Biochemist: This site on ribonuclease VapC from Thermoprotei mixes acidic, basic and greasy side chains. A binder must cover the hydrocarbon while compensating any charge it takes out of water.

The target is: MIYIDSNAIIYLLHDIKPKSDLVIKYMAEHDEIFTSLRTIEEVSYILVRVKASQQYGARGVHDVRRVIDKHGLNFVLNDLIALRKLVNENNILVLNDTATIDEIHETMTSYKLLPGDAIIALTCKHYGISTILTFDSDFKRVPWLKVIP

The starting minibinder is: MTKEEWAEGVQELVRRGLRNANSKAEQQIVYDGIEQIELDMTLAEAEQVLRDYLEKNGLKLAD

Folding the sequences together gives this model.
């Protein structure tokens, strides 16, 4: 069992070699691949902001909101479809976030994590997932996780 | 060039920026750098803007 983080999904989605090849290798070495709604939200927002910037010159979240208010989300639909295809074609199981407020804050302070990473670490703990596929070294501080690569 | 050709060129700049990023924080720097590109720039100007932004923030634009 492994958990795939947003930065690894980004390398895979955009086929950024050699990191994308490394992600594919680790996914093939494990029977079950997990992510979560937290990670899906991170990837989805990145796709939205990059395309809003490329097509409409958006800068920052307030511009992204104005672009969406004016134009809707058609500009990014193909990228969102590609993300869903990647998840489905690789049999990636999307977990719900399960952490309590107290657990999140304790994990943040104990392991020097931002809240999103604390939620991911706790999702892994609650589902018994002991390996995370990420290019972030911050997860090395989490005692129940092995970081790959 | 067409809008589509320009957009694909900028997408290639995104890929080149991400190639040397090794964390979520470094990927955010790449996305912030892409936001510095203006729609009326040539791809050569866009590349230089991204390169300067990444270097200011301790990253390199991959060749």
């Amino acid at each position: 069992m492994i958990y795939i983080d947003s930065n690894a999904i980004i390398y895979l989605l955009h086929d950024i070699k050699p990191k994308s090849d490394l992600v594919i290798k680790y996914m093939a070495e494990h029977d079950e691949i997990f992510t979560s709604l937290r990670t899906i939200e991170e990837v989805s927002y990145i796709l939205v902001r990059v395309k809003a910037s490329q097509q409409y010159g958006a800068r920052g979240v307030h511009d992204v909101r104005r672009v969406i208010d004016k134009h809707g989300l058609n500009f990014v639909l193909n990228d969102l479809i590609a993300l869903r295809k990647l998840v489905n074609e690789n049999n990636i199981l999307v977990l719900n976030d399960t952490a309590t407020i107290d657990e999140i804050h304790e994990t943040m302070t104990s392991y020097k994590l931002l809240p999103g990473d604390a939620i991911i670490a706790l999702t892994c703990k609650h589902y018994g997932i002991s390996t995370i596929l990420t290019f972030d070294s911050d997860f090395k501080r989490v005692p129940w996780l092995k970081v790959i690569p | 060039m067409t809008k589509e050709e320009w957009a694909e060129g900028v997408q290639e700049l995104v890929r080149r920026g991400l190639r040397n990023a090794n964390s979520k924080a470094e990927q955010q720097i790449v996305y912030d750098g892409i936001e510095q590109i203006e729609l009326d720039m040539t791809l050569a100007e866009a590349e230089q803007v991204l390169r300067d932004y990444l270097e200011k923030n301790g990253l390199k634009l991959a060749d």

Structural biologist: Every structure and outcome here is a computed view of the interface, not a laboratory measurement. Each variant mutates the best design so far and is judged against it.

Biochemist: Then give me a verdict on the binder's Arg19 to Pro with Tyr31 to Gly: tighter, looser or the same?

Structural biologist: Predicted much looser, with no reliable placement on the target. Arg19, in helix 1, lies against target Ile16, and its backbone hydrogen-bonds to target Lys19. Tyr31, in helix 2, covers target Ile46 and Val50. Proline and glycine both tend to destabilize helices, and glycine removes that cover, so either could be responsible.

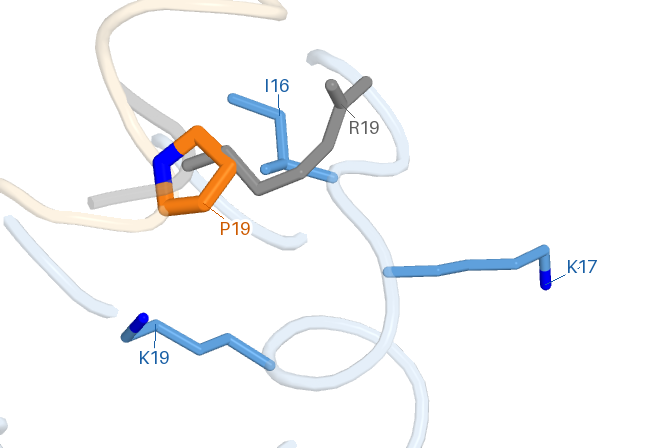
Arg19 to Pro, laid onto the earlier pose near target Ile16, Lys17 and Lys19, with the old side chain gray, the new one orange and target residues blue. Here and below, any dashes link polar atoms that lie close in one sampled model; the description keeps to bonds found in a majority of the models.

Biochemist: What is the impact of Asn22 to Asp with Glu38 to Met?

Structural biologist: Predicted binding strength decreases, and the pose becomes uncertain. Both are loop residues: Asn22 hydrogen-bonds to target Lys19, while Glu38 only grazes target Arg59. Losing an acid near that arginine might matter, but the pair can't be separated here.

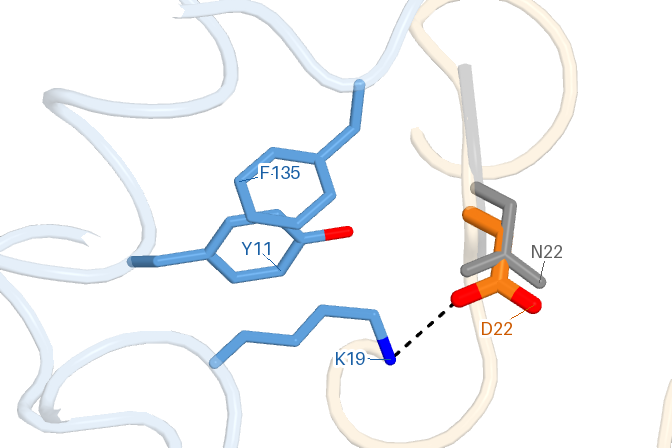
Asn22 to Asp beside target Tyr11, Lys19 and Phe135.

Biochemist: Does Asp32 to His with Gln36 to Ile count as a gain of binding?

Structural biologist: No, it is predicted to lose binding and has no dependable pose. In helix 2, Asp32 forms a salt bridge with target Arg49, and the backbone of Gln36 hydrogen-bonds to target Arg59. Histidine lacks the negative charge, a plausible cost, though isoleucine may contribute.

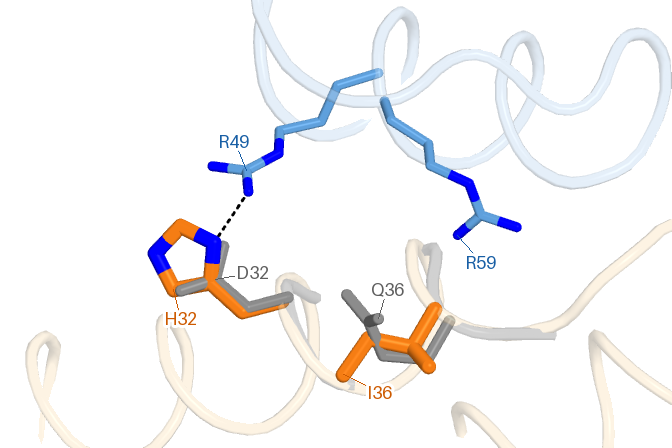
Asp32 to His and Gln36 to Ile near target Arg49 and Arg59.

Biochemist: I'm curious whether Tyr31 to Arg with Glu35 to Arg holds the target more firmly.

Structural biologist: No, far less firmly in the prediction, which settles on no clear arrangement. Glu35, in helix 2, pairs with target Arg49 and hydrogen-bonds to target Arg59 and the backbone of Gly60. The new arginines probably meet repulsion there, and one also replaces the ring covering a hydrophobic patch.

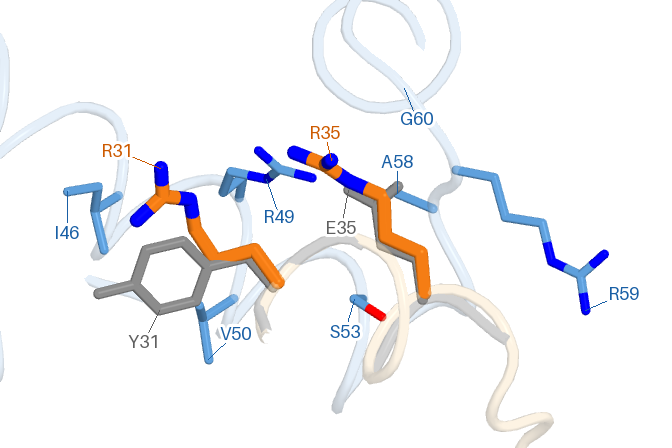
Tyr31 to Arg and Glu35 to Arg, laid onto the earlier pose near target Ile46, Arg49, Val50 and Arg59.

Biochemist: Your verdict on Lys24 to Ala with Glu35 to Ala?

Structural biologist: Predicted looser, again without a trustworthy pose. Lys24, early in helix 2, forms salt bridges with the target's acidic cluster of Asp5, Glu42 and Asp117. Alanine can replace neither those nor the pairing of Glu35 with target Arg49, and both losses may count.

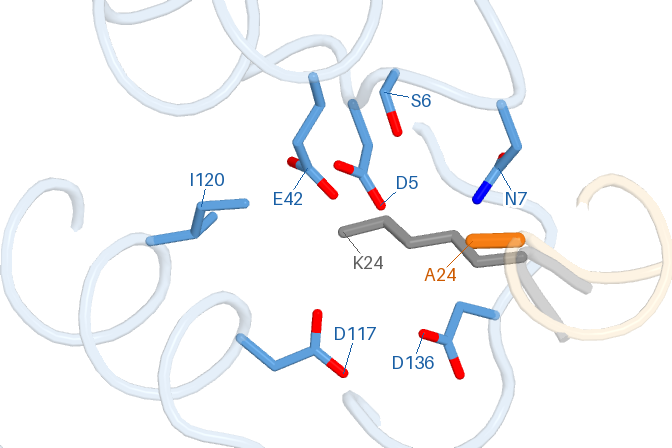
Lys24 to Ala among target Asp5, Glu42, Asp117 and Asp136.

Biochemist: How do Gln11 to Asn and Arg19 to Val affect binding strength?

Structural biologist: It is predicted to increase, making this the best design so far. In helix 1, Asn11 keeps the hydrogen bond to target Gln54, and Val19 keeps the contacts with target Ile16 and Lys19. The binder's Trp6 and Ala7 gain hydrogen bonds to target Gln54. A shorter amide may let the helix settle closer, or valine may suit this lysine-flanked spot better than a positive charge.

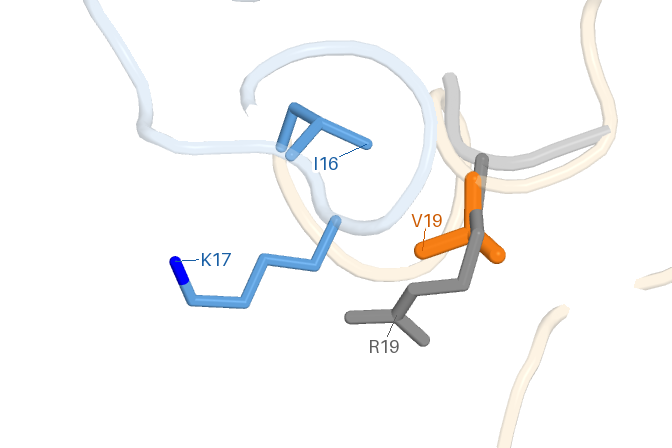
Arg19 to Val beside target Ile16 and Lys17.

Biochemist: Is Val14 to Tyr with Tyr31 to Val a gain-of-binding variant?

Structural biologist: Yes, a predicted gain, and both mutations carry forward. Val14, in helix 1, hardly reaches target Val50, whereas tyrosine rests on both Val50 and His14 of the target. Val31 gives up target Ile46 but stays against Arg49 and Val50. The binder's Leu18 also reaches target Ile10, though the bonds from Trp6 and Ala7 disappear. Moving the ring between helices may fill the surface better.

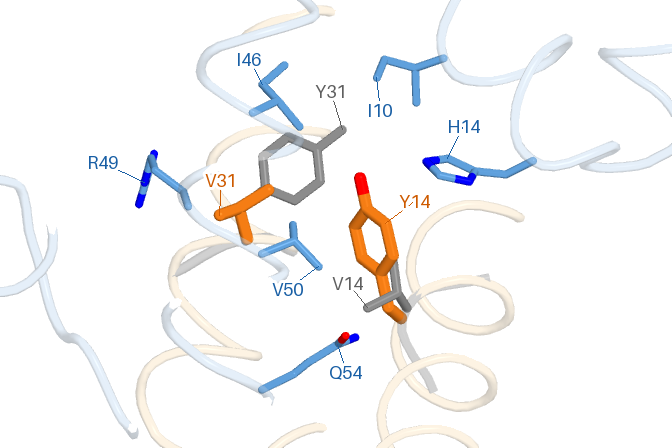
Val14 to Tyr and Tyr31 to Val around target His14, Ile46, Arg49 and Val50.

Biochemist: Would Gln27 to Arg with Leu39 to Met leave the target more firmly bound?

Structural biologist: No, much less firmly, as modelled. Gln27, in helix 2, hydrogen-bonds to the backbone of target Asn7; arginine bonds to target Ser6 instead and lies against Ile10 and Ile46. Met39 keeps its loop's contacts with target Tyr56 and Gly57, adding Gln55. Elsewhere, binder Arg15, Leu18 and Lys24 each lose some packing. A charge on hydrophobic surface may be the cost, but it isn't isolated.

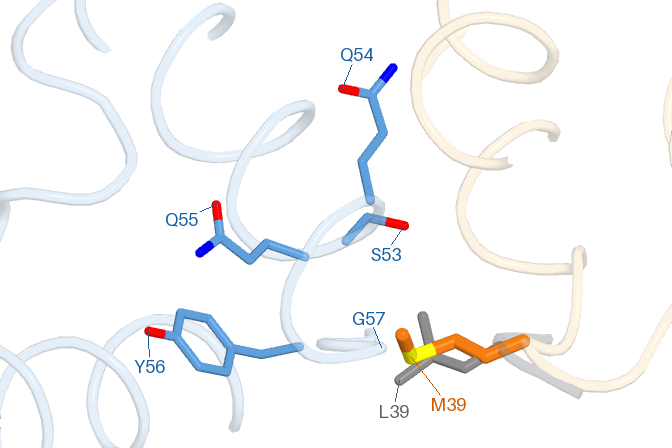
Leu39 to Met along target Gln55, Tyr56 and Gly57.

Biochemist: Leu18 to Tyr alone: tighter, looser or unchanged?

Structural biologist: Much looser, by prediction. Like leucine, this helix 1 tyrosine touches target Ile10 and Ile16, and its backbone adds a hydrogen bond to target Tyr11. But binder Val19 leaves target Ile16, and binder Lys24 leaves target Asn7. I infer that the larger ring pushes its neighbors out of position.

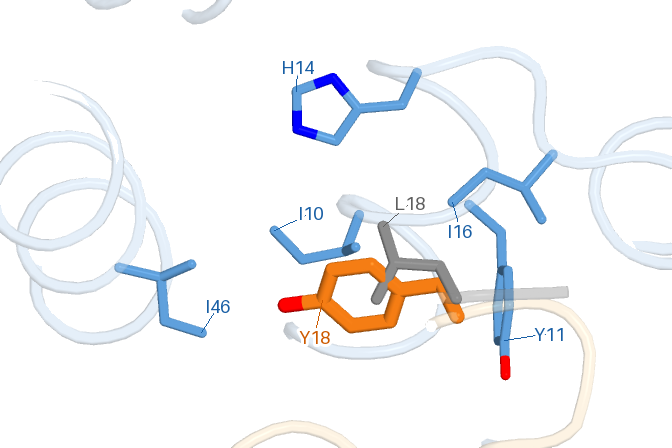
Leu18 to Tyr among target Ile10, Tyr11, His14 and Ile16.

Biochemist: What does Tyr14 to Leu do to binding strength?

Structural biologist: The computed strength decreases. Leucine still meets target Val50 but loses target His14, which binder Leu18 now touches. The backbone bond from binder Ile34 to target Ser53 also goes. Spanning the valine and histidine seems to take an aromatic ring's reach.

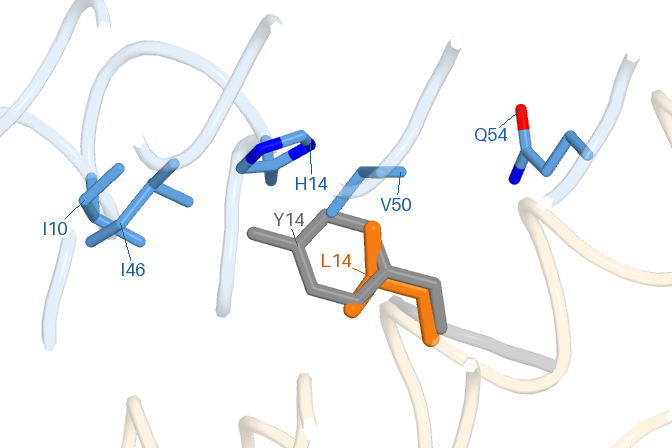
Tyr14 to Leu near target His14, Ile46 and Val50.

Biochemist: Should Ala7 to Ile be considered a gain?

Structural biologist: Yes, it gains predicted binding and becomes the best design so far. Alanine, early in helix 1, only brushes target Gln54, while isoleucine lies against Gln54 and Gln55. Even glutamines offer hydrocarbon to pack against. That apparently outweighs the lost contacts of binder Val10 with target Gln54 and binder Ile34 with target Ser53.

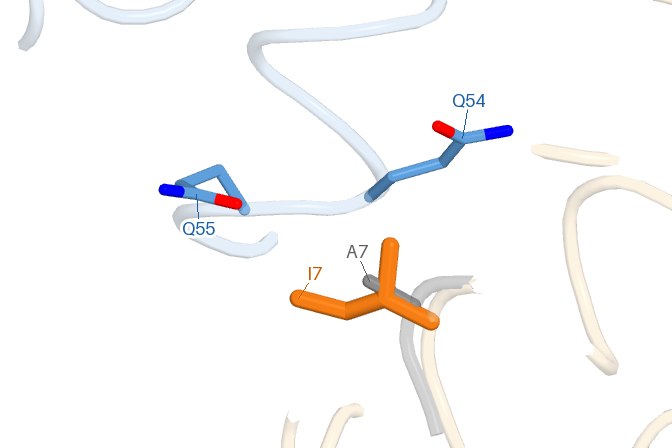
Ala7 to Ile beside target Gln54 and Gln55.

Biochemist: Is the target held more firmly with Ile7 to His?

Structural biologist: No, less firmly in the model. Histidine hydrogen-bonds to the backbone of target Gln54 but surrenders the packing against both glutamines. An exposed hydrogen bond competes with water, so it probably repays less than the nonpolar contact.

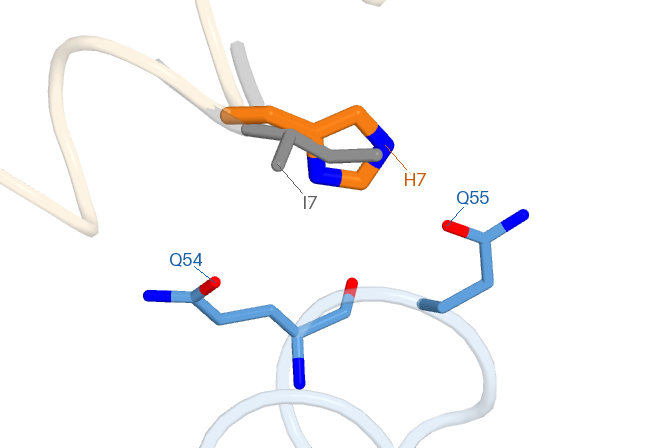
Ile7 to His beside target Gln54 and Gln55.

Biochemist: What's the verdict on Asn22 to Asp by itself?

Structural biologist: Predicted about the same, so Asn22 stays. The hydrogen bond to target Lys19 becomes a salt bridge, perhaps offset by the cost of desolvating a charge. This casts suspicion on Glu38 to Met in the earlier pair, although the surrounding design has changed.

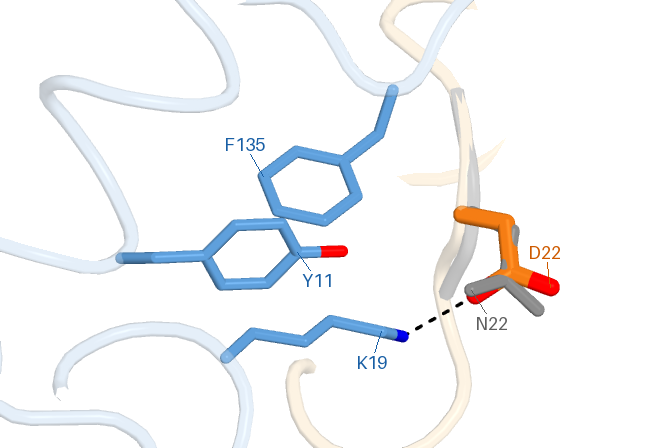
Asn22 to Asp near target Tyr11, Lys19 and Phe135.

Biochemist: And the impact of Ala21 to Val with Asn22 to Val?

Structural biologist: Binding is expected to weaken. Val21 keeps the loop's backbone bond to target Tyr11. Val22 gains a backbone bond to target Asn7 but loses target Lys19. The lysine may want a polar partner, or adjacent branched residues may strain the loop.

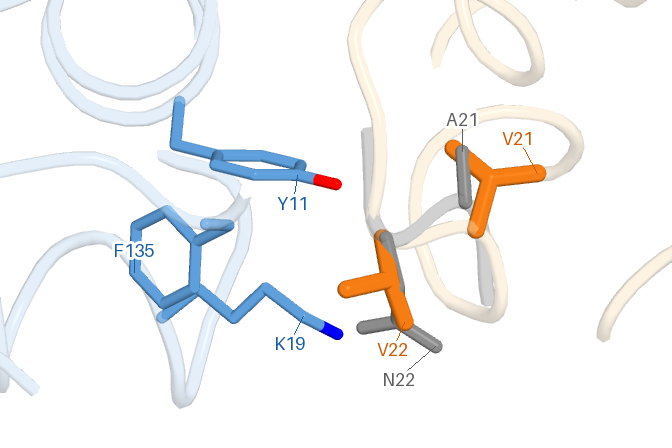
Ala21 to Val and Asn22 to Val near target Tyr11, Lys19 and Phe135.

Biochemist: Does Ser23 to Leu with Leu39 to Ala gain binding?

Structural biologist: No, the predicted loss is large. Ser23, in the loop before helix 2, only skims the target. Leucine presses on target Asp136, and binder Lys24 loses its packing and backbone bond there. Meanwhile, Ala39 no longer reaches target Tyr56 and Gly57. Crowding at one spot and lost cover at the other could both matter.

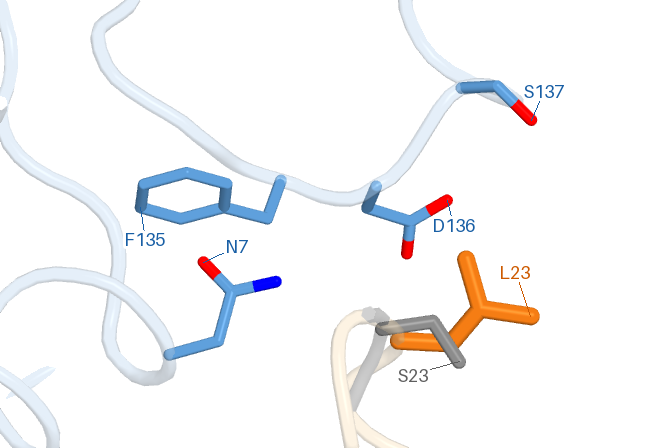
Ser23 to Leu near target Asn7, Phe135 and Asp136.

Biochemist: I wonder whether Asn22 to Ile with Glu35 to Gln grips more firmly.

Structural biologist: No, the modelled grip is far weaker. Ile22 trades target Lys19 for packing on Phe135 and a backbone bond to Asn7. Gln35 reduces the salt bridge with target Arg49 to a hydrogen bond and loses its backbone bond to target Arg59. Both basic residues lose favorable interactions, which may explain the drop.

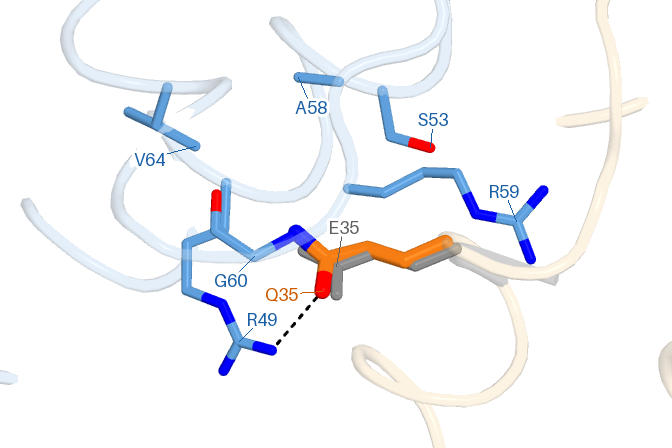
Glu35 to Gln near target Arg49, Arg59 and Gly60.

Biochemist: Tighter, looser or the same for Val10 to Asn with Gln28 to Asp?

Structural biologist: Predicted tighter, and both are kept. Val10, in helix 1, is by now scarcely touching target Gln54; asparagine packs against it and hydrogen-bonds to it. In helix 2, Asp28 turns a hydrogen bond with target Arg49 into a salt bridge. Binder Ile7 lets go of target Gln55. Either new interaction could supply the gain.

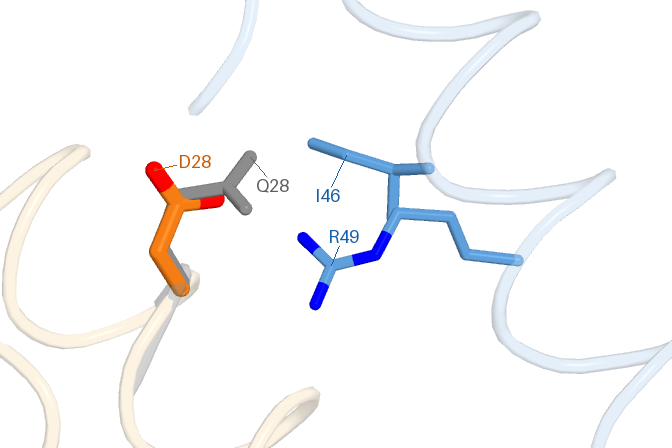
Gln28 to Asp near target Ile46 and Arg49.

Biochemist: How does Tyr14 to Trp affect the strength?

Structural biologist: It is essentially unaffected in the prediction, so tyrosine stays. Tryptophan keeps target His14 and Val50, adding a hydrogen bond to the histidine and packing on target Ile46. The contacts don't explain why this brings no benefit, but either ring seems to serve.

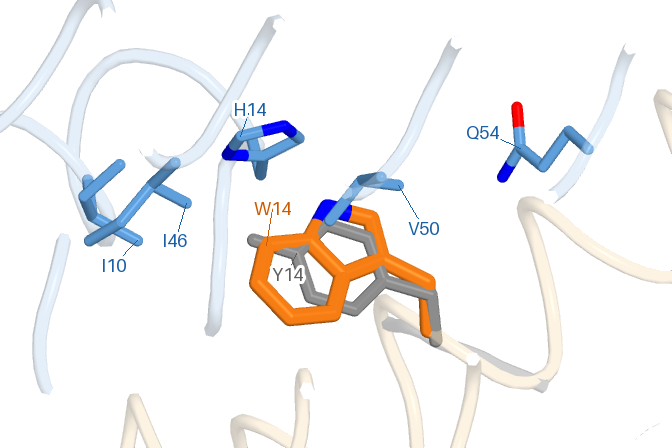
Tyr14 to Trp among target His14, Ile46 and Val50.

Biochemist: Is Ser23 to Arg with Ile37 to Glu a gain?

Structural biologist: No, it is a large predicted loss, with no convincing pose. Both loop residues are marginal to the interface, Ser23 near target Asp136 and Ile37 near target Arg59. The new charges look complementary, and the contacts leave the result unexplained. Perhaps position 23 lacks room, or Ile37 supports the binder's fold.

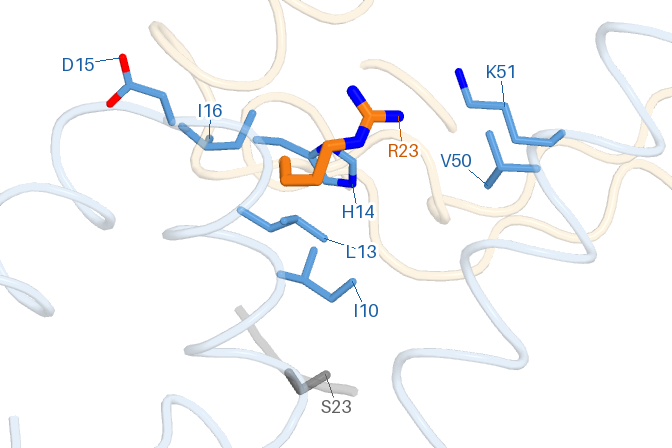
Ser23 to Arg, laid onto the earlier pose, with target Ile10, His14, Ile16 and Val50 drawn.

Biochemist: Which design comes out best overall?

Structural biologist: The one carrying Ile7, Asn10, Asn11, Tyr14, Val19, Asp28 and Val31. It is predicted to bind far better than the start, with a confidently modelled interface.

Its sequence is: MTKEEWIEGNNELYRRGLVNANSKAEQDIVVDGIEQIELDMTLAEAEQVLRDYLEKNGLKLAD

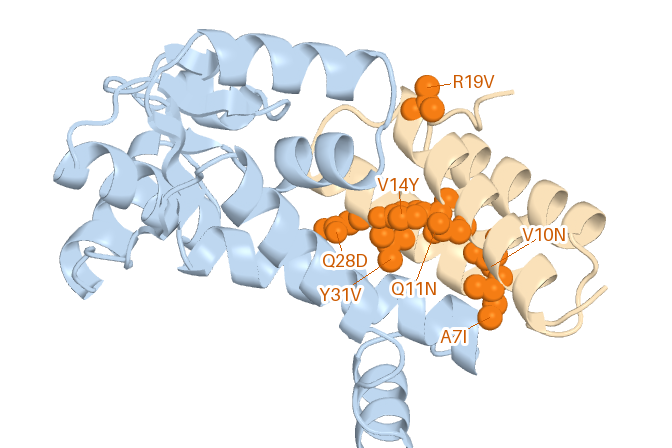
The whole final complex, with the target pale blue, the binder pale orange and side chains that differ from the start as orange spheres.

Biochemist: So what does this target want from a binder?

Structural biologist: The predictions favor matched charges around a closely fitted hydrophobic patch. Binder Lys24 serves target Asp5, Glu42 and Asp117, while binder Asp28, Asp32, Glu35 and Glu38 face target Arg49 and Arg59.

For packing, they favor an aromatic ring at binder position 14 over target His14 and Val50, with a compact valine at 31. Leu18 and Val19 cover target Ile16, and Leu39 rests on target Tyr56. Target Gln54 suits a nonpolar Ile7 alongside the amides of Asn10 and Asn11, and target Lys19 accepts asparagine or aspartate at binder position 22.

Single mutations argue against tyrosine at binder position 18, leucine at 14 and histidine at 7. With less certainty, because the mutations come in pairs, the predictions also disfavor removing the charges at 24, 32 and 35, arginine at 27 or 31, bulk at 23, hydrophobic residues at 22, and proline or glycine within the helices.